Side-chain swaps in a minibinder against a DUF3786 protein

The binder covers a surface made of the target's N-terminal strand and the helices beside it, where nonpolar side chains lie among polar and charged ones. The target is a DUF3786 domain-containing protein from Aspergillus, and the binder has 72 residues. All structures and binding effects here come from calculation rather than experiment.

Target sequence: MSTDLYTIRAWEQISYLCPQSSQDHVREVWNLILKPVFPHVSIDGEFFTVTNEDDQDRFPQIAVANPIGRFPTVPLFKVYCIGFPAPDTDMWKELEDAVQLDLLEASSLLEGKPRASLFAAIAIGPLVRFYRLDEEDYFCYVEYRDRDAYDIHRDFNVIVEHLLQIRGAMA

Starting binder: NDNEYTIPAIYVAKDGTFKLIEADVTKNDDGSLDLEITIKDVDTQEETTKYYTLEGSDSLDDIEAVILEALQ

The predicted pose of the binder on its target:
């Protein structure tokens, strides 16, 4: 009955997300969004894993992989969750540079196979931007409806549409 | 936004159909809720909007029940 309807129970946590939210709260919200979009078990044979990754030298991550797909050991999509206190000046650029390096490292694991795009999202409080490392290792924003930055309160359904496009590219 | 707010939801049907839902809630002076429920089928891009009034409750359980009726 209610197993087919998601995120309505998470609405309060999503609605309270703000620039002062902790990184744990940012990651909790993104788990609530990602898990219904990237289902763990699907009757139609889709199978995704959504896994929290903690690296002491990096921001908290959520890794999304398709373990029964062509690249089962590579998380083709990662969400980087940043909270308050945010890193210093020029925070987006520093994060983008770090994410680009992380994606290039993951891309090296695709050598000798048909290439795939790698995707990332950087979530800072209620804000998110999406990125792609294409099959030729070019790193760029992923724009949707002429935008490259989204607010989870204003743009929730647009964010989910974008995530579904990433899911389709991972399949 | 005590008197106006939006509740987002995601519906995944057993056949793999994926729908995006926005429930725009307006709380009236008498305590009833006006619900404008917009449903978007992601595959076809078709949108439908349905209107409901929920009297006597502003609980999330009752709003969820209205959303589920709108999906039928």

Every swap is in the binder, and the residues it touches are the target's. Each trial is compared with the baseline, the best design so far.

1. The swaps are phenylalanine 18 to proline and glutamate 22 to glutamine, both in the second strand. Phe18 rests on the target's Val37 and Leu164, and Glu22 hydrogen-bonds to its Asn157. Predicted affinity is much lower, and the binder has no reliable placement. Proline lacks a backbone NH and may disrupt the strand.

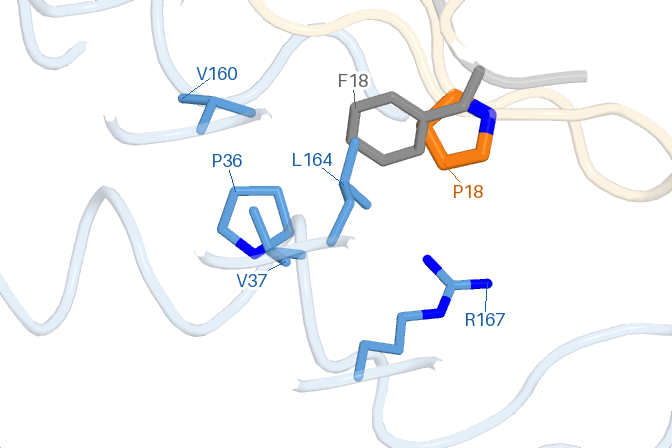
Phenylalanine 18 to proline near the target's Val37 and Leu164, with the old side chain gray, the new one orange and target residues blue. Each close-up shows one of several predicted models, with close polar atoms joined by dashes; only those that persist from model to model count as bonds in the text.

2. Tyrosine 5 to phenylalanine comes with glutamate 64 to lysine and isoleucine 67 to arginine. Tyr5 touches the target's Trp11; on the binder's helix, Glu64 forms a salt bridge with Arg9 and, like Ile67, contacts Leu5. The calculation strongly disfavors the set and leaves its position uncertain. Added positive charge may suit neither Arg9 nor nonpolar Leu5.

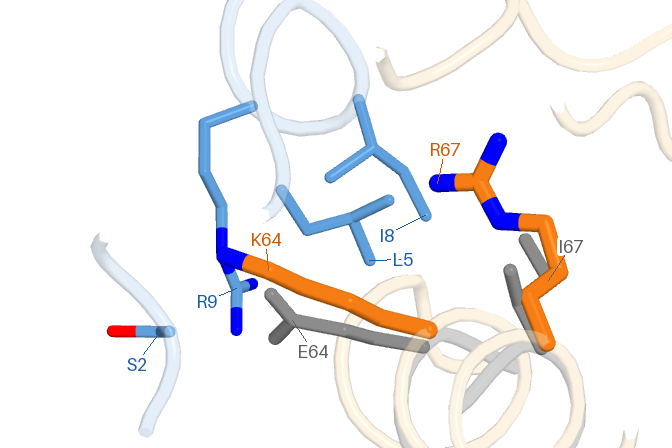
Glutamate 64 to lysine and isoleucine 67 to arginine, overlaid on the earlier pose near the target's Leu5 and Arg9.

3. The first strand takes proline 8 to tryptophan, valine 12 to aspartate and alanine 13 to threonine. Pro8 meets the target's Thr7, Trp11 and Phe156, Val12 pairs with the Asp4 backbone and touches Tyr6, and Ala13 has no lasting contact. Predicted affinity is higher, and this becomes the baseline. Trp8 pairs backbone to backbone with the target's Ile8 and lies against Phe156 and Asn157. Asp12 keeps its pairing and forms a salt bridge with Arg167, despite nearby Asp44, while Thr13 stays uninvolved. The binder's Gln45 also gains a hydrogen bond to Glu161. Longer strand pairing and the new charge pair probably help, though their shares are unknown.

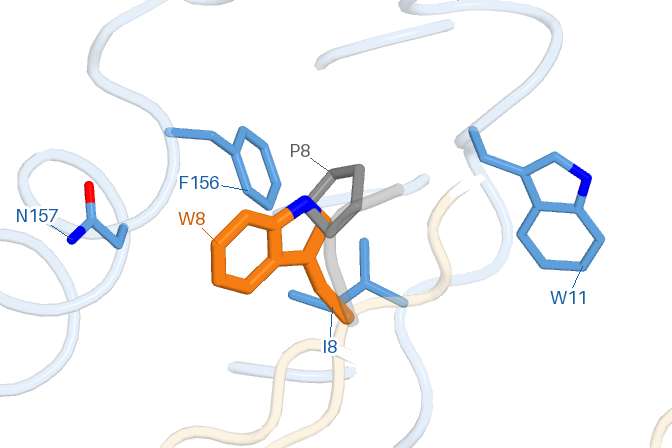
Proline 8 to tryptophan, with the target's Ile8, Trp11, Phe156 and Asn157.

4. This trial makes aspartate 12 to asparagine and leucine 60 to methionine. Asp12 pairs with the target's Asp4 and Arg167 and touches Tyr6 and Ile43; Leu60 sits against Arg9 and Trp11. The change is computed to be very unfavorable. Asn12 retains only the backbone pairing, and Met60 just grazes Ile8 and Trp11. Losing both the salt bridge and packing is a plausible cause.

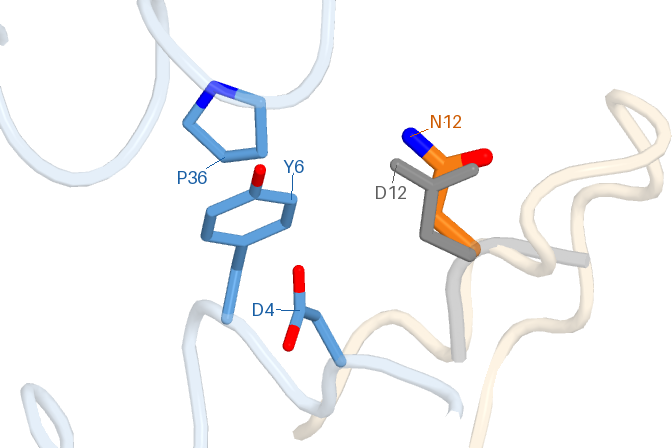
Aspartate 12 to asparagine near the target's Asp4 and Tyr6, with the old binder overlaid on the new pose.

5. The swaps are alanine 9 to glutamine and glutamine 45 to aspartate. Ala9 touches the target's Leu5, and Gln45 hydrogen-bonds to its Glu161. Predicted affinity falls sharply, with no dependable bound arrangement. Glutamine may crowd the paired strands, and aspartate may be repelled by Glu161.

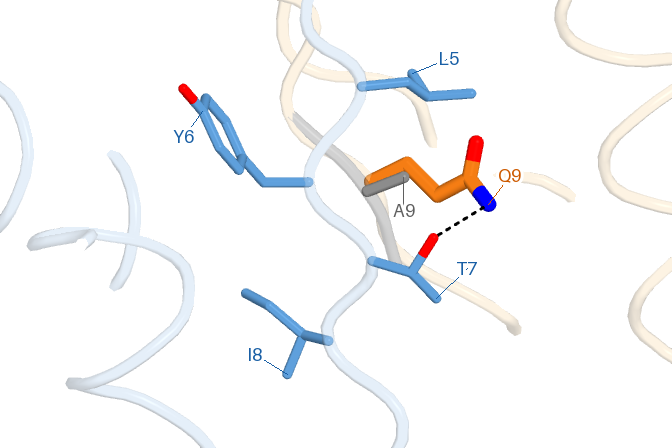
Alanine 9 to glutamine beside the target's Leu5, Tyr6, Thr7 and Ile8.

6. Threonine 6 to isoleucine accompanies tyrosine 11 to histidine. Thr6 only brushes the target's Trp11, while Tyr11 lies on its Asp4 and Leu5. The calculation favors the pair, and both are carried forward. Ile6 now packs against Trp11, and the binder's Trp8 gains Trp11 and Ile14 while losing its packing on Asn157. His11 makes only light contact, so better nonpolar cover of Trp11 seems the likelier source of the gain.

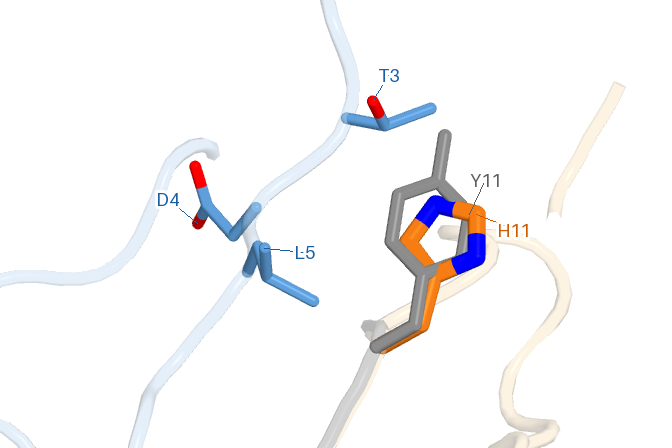
Tyrosine 11 to histidine, with the target's Thr3, Asp4 and Leu5.

7. Here the swaps are glutamate 4 to arginine and phenylalanine 18 to threonine. Glu4 skims the target's Trp11, and Phe18 rests on its Leu164 and Arg167. The result is computed to be favorable and becomes the baseline. Arg4 remains marginal, Thr18 keeps only Leu164, and the binder's Ile7 picks up the target's Thr7. These contacts do not clearly explain the gain, although threonine is well suited to strands.

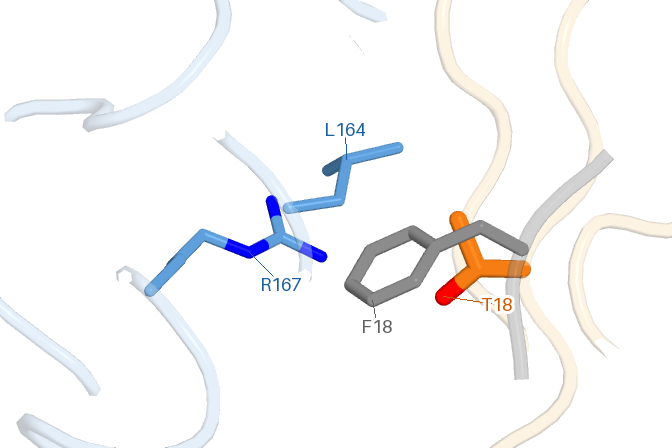
Phenylalanine 18 to threonine, with the target's Leu164 and Arg167.

8. This trial combines arginine 4 to asparagine, alanine 9 to threonine and glutamine 45 to threonine. Arg4 grazes the target's Trp11, Ala9 fits against Leu5 and Thr7, and Gln45 hydrogen-bonds to Arg145 and Glu161. Predicted affinity is far lower. The binder shifts, none of the new residues holds a contact, and its helix loses packing on Leu5 and Thr7. Threonine may be too bulky at position 9 and too short at 45.

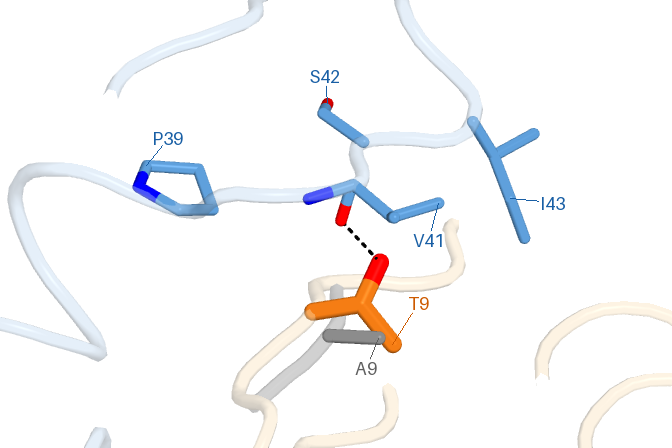
Alanine 9 to threonine near the target's Pro39, Val41 and Ile43, with the old binder overlaid on the new pose.

9. Isoleucine 7 to glutamate is paired with lysine 40 to histidine. Ile7 contacts the target's Thr7, and Lys40 forms a salt bridge with its Glu161. The calculation heavily disfavors the pair and cannot place it reliably. Histidine, shorter and mostly neutral, probably cannot replace the bridge, and glutamate may weaken the strand's packing.

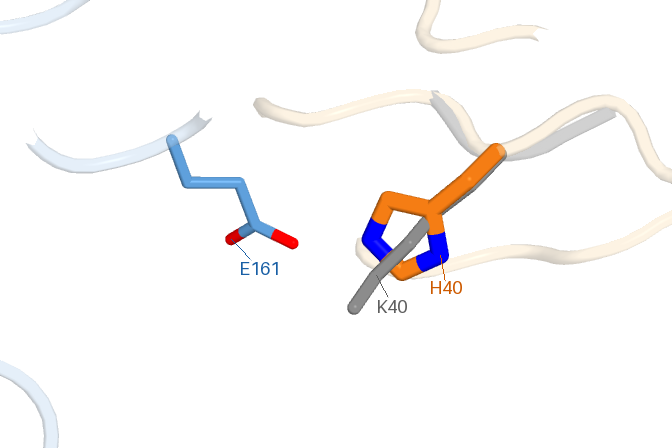
Lysine 40 to histidine, overlaid on the earlier pose beside the target's Glu161.

10. The swaps are alanine 9 to histidine and leucine 20 to glutamine. Ala9 sits against the target's Leu5 and Thr7, and Leu20 against its Asn157 and Val160. This is computed to be highly unfavorable, and the binding geometry is unresolved. A ring may not fit at position 9, and an amide would cover Val160 poorly.

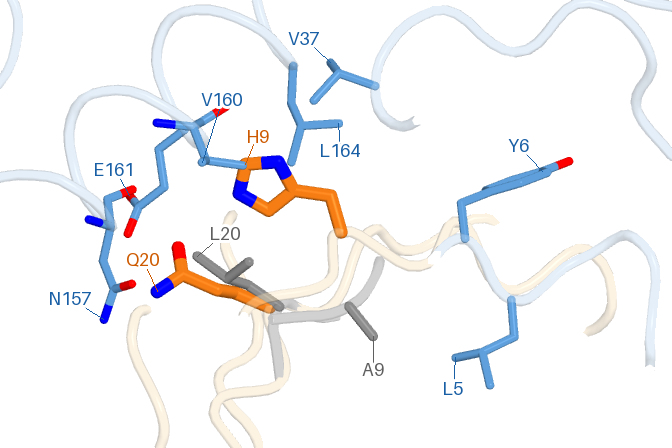
Alanine 9 to histidine and leucine 20 to glutamine, overlaid on the earlier pose near the target's Leu5, Asn157 and Val160.

11. Tryptophan 8 to histidine comes with aspartate 12 to valine. Trp8 spans the target's Ile8, Trp11, Ile14 and Phe156 and hydrogen-bonds to Asn157; Asp12 bridges to Arg167. Predicted affinity drops steeply, with no trustworthy pose. The smaller ring would cover less nonpolar surface, and valine, though present in the starting design, cannot form the salt bridge.

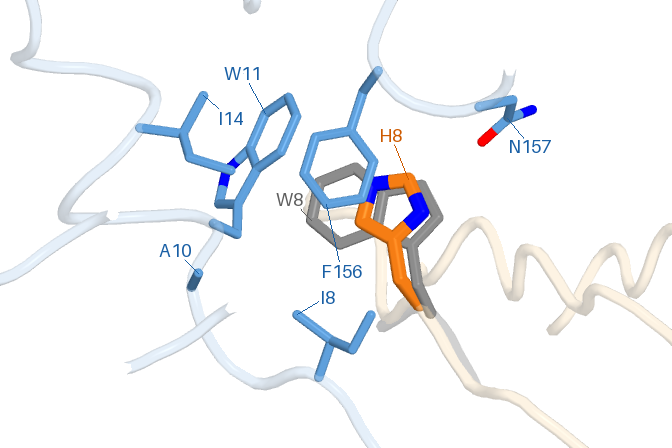
Tryptophan 8 to histidine, overlaid on the earlier pose among the target's Ile8, Trp11, Ile14 and Phe156.

12. The first strand takes alanine 9 to tyrosine and isoleucine 10 to glutamate. Ala9 touches the target's Leu5 and Thr7, while Ile10 pairs with the Tyr6 backbone and nestles among Val37, Val160 and Leu164. The calculation strongly disfavors the variant, whose placement is uncertain. Burying a charge in that nonpolar patch is probably costly, and tyrosine may add crowding.

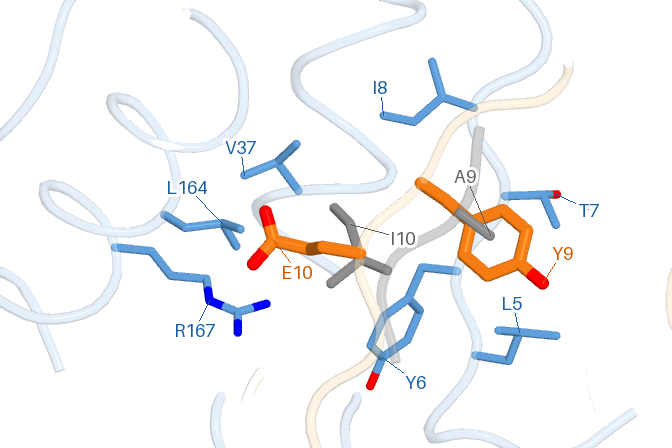
Isoleucine 10 to glutamate and alanine 9 to tyrosine, overlaid on the earlier pose near the target's Leu5, Val37 and Leu164.

13. Isoleucine 10 to phenylalanine accompanies aspartate 12 to asparagine. Ile10 occupies the target's patch around Val160, and Asp12 pairs with its Arg167. Predicted affinity is much lower, and no convincing complex emerges. Phenylalanine may be the wrong shape for the patch, but the loss of charge at position 12 could also account for this.

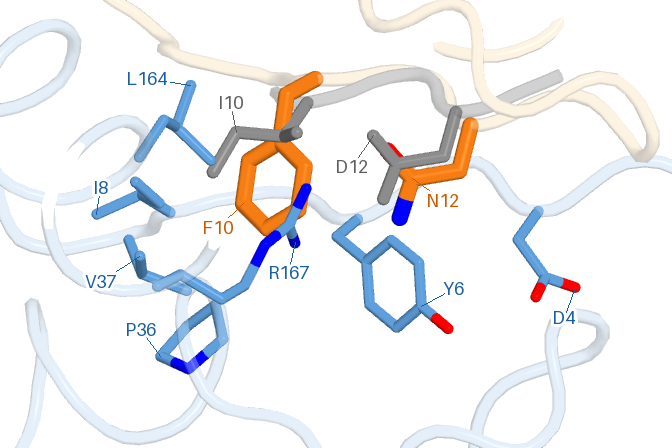
Isoleucine 10 to phenylalanine and aspartate 12 to asparagine, with the target's Tyr6, Val37, Leu164 and Arg167.

14. The swaps are histidine 11 to lysine, glutamate 22 to leucine and lysine 40 to arginine. His11 brushes the target's Asp4 and Leu5, Glu22 hydrogen-bonds to Asn157, and Lys40 both packs and pairs with Glu161. The set is computed to be very unfavorable. Lys11 sits closer against Asp4 and Leu5, and Arg40 keeps the salt bridge without the packing. However, Leu22 cannot hydrogen-bond to Asn157, and the binder's Gln45 loses its bond to Glu161. Those lost polar contacts may outweigh the gain in contact at position 11.

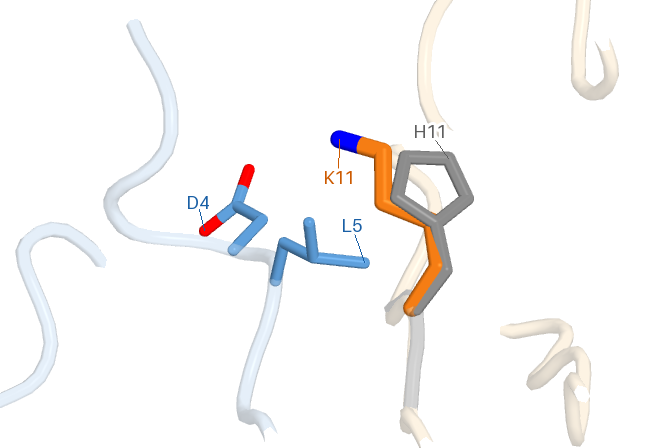
Histidine 11 to lysine, with the target's Asp4 and Leu5.

15. This trial makes isoleucine 7 to valine, tryptophan 8 to histidine and aspartate 12 to valine. The old residues contact the target's Thr7, the patch around Trp11, and Arg167, respectively. Predicted affinity is far lower, without a reliable pose. The last two swaps behave this way by themselves in trial 11, so little can be learned about Val7.

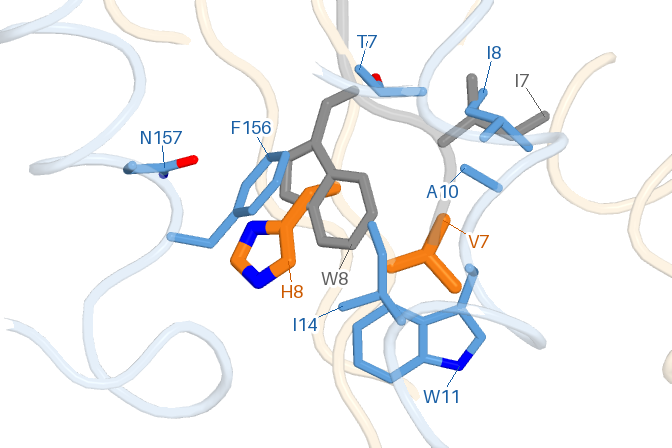
Tryptophan 8 to histidine and isoleucine 7 to valine, with the target's Thr7, Trp11 and Phe156.

16. Tyrosine 5 to phenylalanine is joined by leucine 20 to glutamate. Tyr5 touches the target's Trp11, and Leu20 its Asn157 and Val160. The calculation disfavors this by a wide margin. Phe5 keeps its contact, but Glu20 gives up its packing and lies near the negative Glu161. The binder's Ile6, Ile7 and Trp8 also lose packing. Repulsion and a looser fit probably outweigh the salt bridges that its Asp61 and Glu64 gain with Arg9.

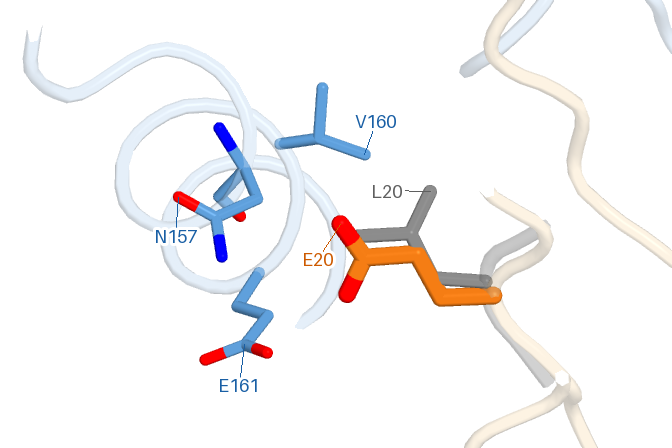
Leucine 20 to glutamate, with the target's Asn157, Val160 and Glu161.

17. The swaps are tyrosine 5 to asparagine and isoleucine 7 to phenylalanine. Tyr5 rests on the target's Trp11, and Ile7 on its Thr7. Predicted affinity is lower. Both replacements keep those partners, but the binder's Ala9 and Glu64 stop packing against Thr7. The larger Phe7 may push its neighbors away.

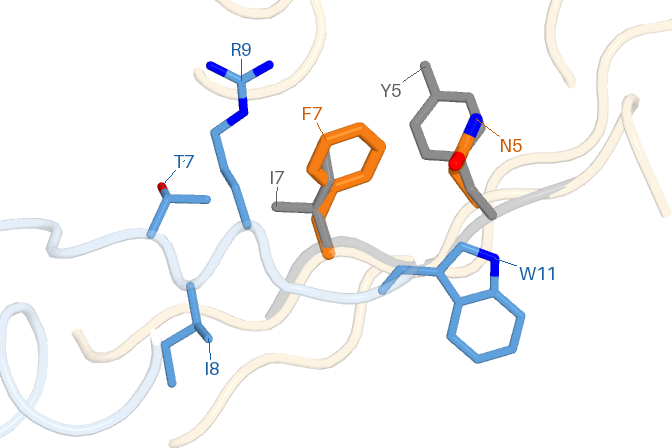
Isoleucine 7 to phenylalanine and tyrosine 5 to asparagine, with the target's Thr7 and Trp11.

18. This trial combines leucine 20 to phenylalanine, leucine 60 to tyrosine and glutamate 64 to isoleucine. Leu20 touches the target's Asn157 and Val160, Leu60 touches Arg9, and Glu64 contacts Leu5 and hydrogen-bonds to Thr7. Predicted affinity is essentially unchanged, so the baseline stays. Phe20 additionally reaches Phe156, and Tyr60 supplies the hydrogen bond to Thr7 as Ile64 all but loses contact. The binder's Trp8 and Gln45 lose their bonds to Asn157 and Arg145. Gains and losses appear to cancel.

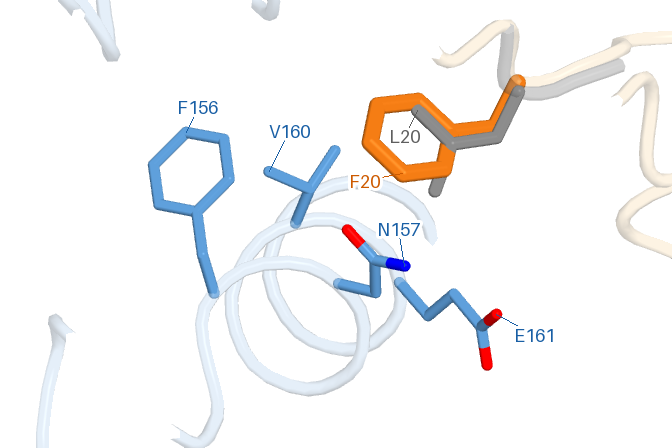
Leucine 20 to phenylalanine, with the target's Phe156, Asn157, Val160 and Glu161.

The best design comes from trial 7 and carries the swaps of trials 3, 6 and 7. Its predicted affinity is far higher than the starting binder's, and its interface is modelled with confidence.

Final binder: NDNRYIIWAIHDTKDGTTKLIEADVTKNDDGSLDLEITIKDVDTQEETTKYYTLEGSDSLDDIEAVILEALQ

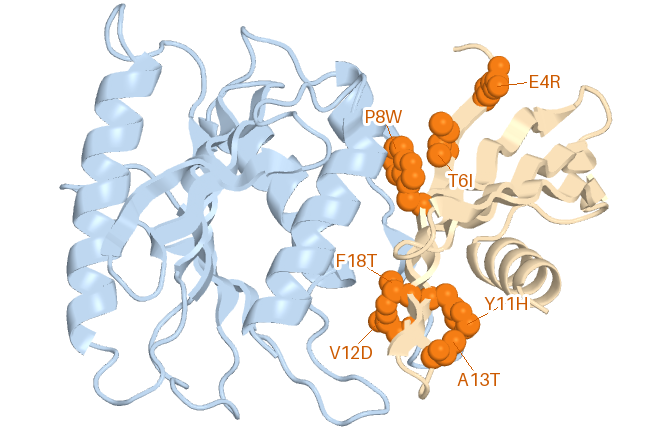
The final complex, with the target pale blue, the binder pale orange and side chains that differ from the start as orange spheres.

The predictions favor a binder strand whose positions 8, 10 and 12 pair with the backbone of the target's Ile8, Tyr6 and Asp4. Along that strand, they favor isoleucine at 6 and tryptophan at 8 over the target's Trp11 patch, a small residue at 9, isoleucine at 10 against Val37, Val160 and Leu164, and aspartate at 12 facing Arg167. Elsewhere, binder position 20 suits a nonpolar side chain over Val160, and threonine suffices at 18. The binder's Glu22, Lys40 and Gln45 supply polar partners for the target's Asn157, Glu161 and Arg145, while its Ile67 and Leu68 cover Leu5.

The calculations argue against bulk at binder position 9, charge or a large ring at 10, proline at 18, acids near the target's Glu161 and positive charges near its Leu5 and Arg9. Every trial changes several residues together, so each single-position preference remains an inference.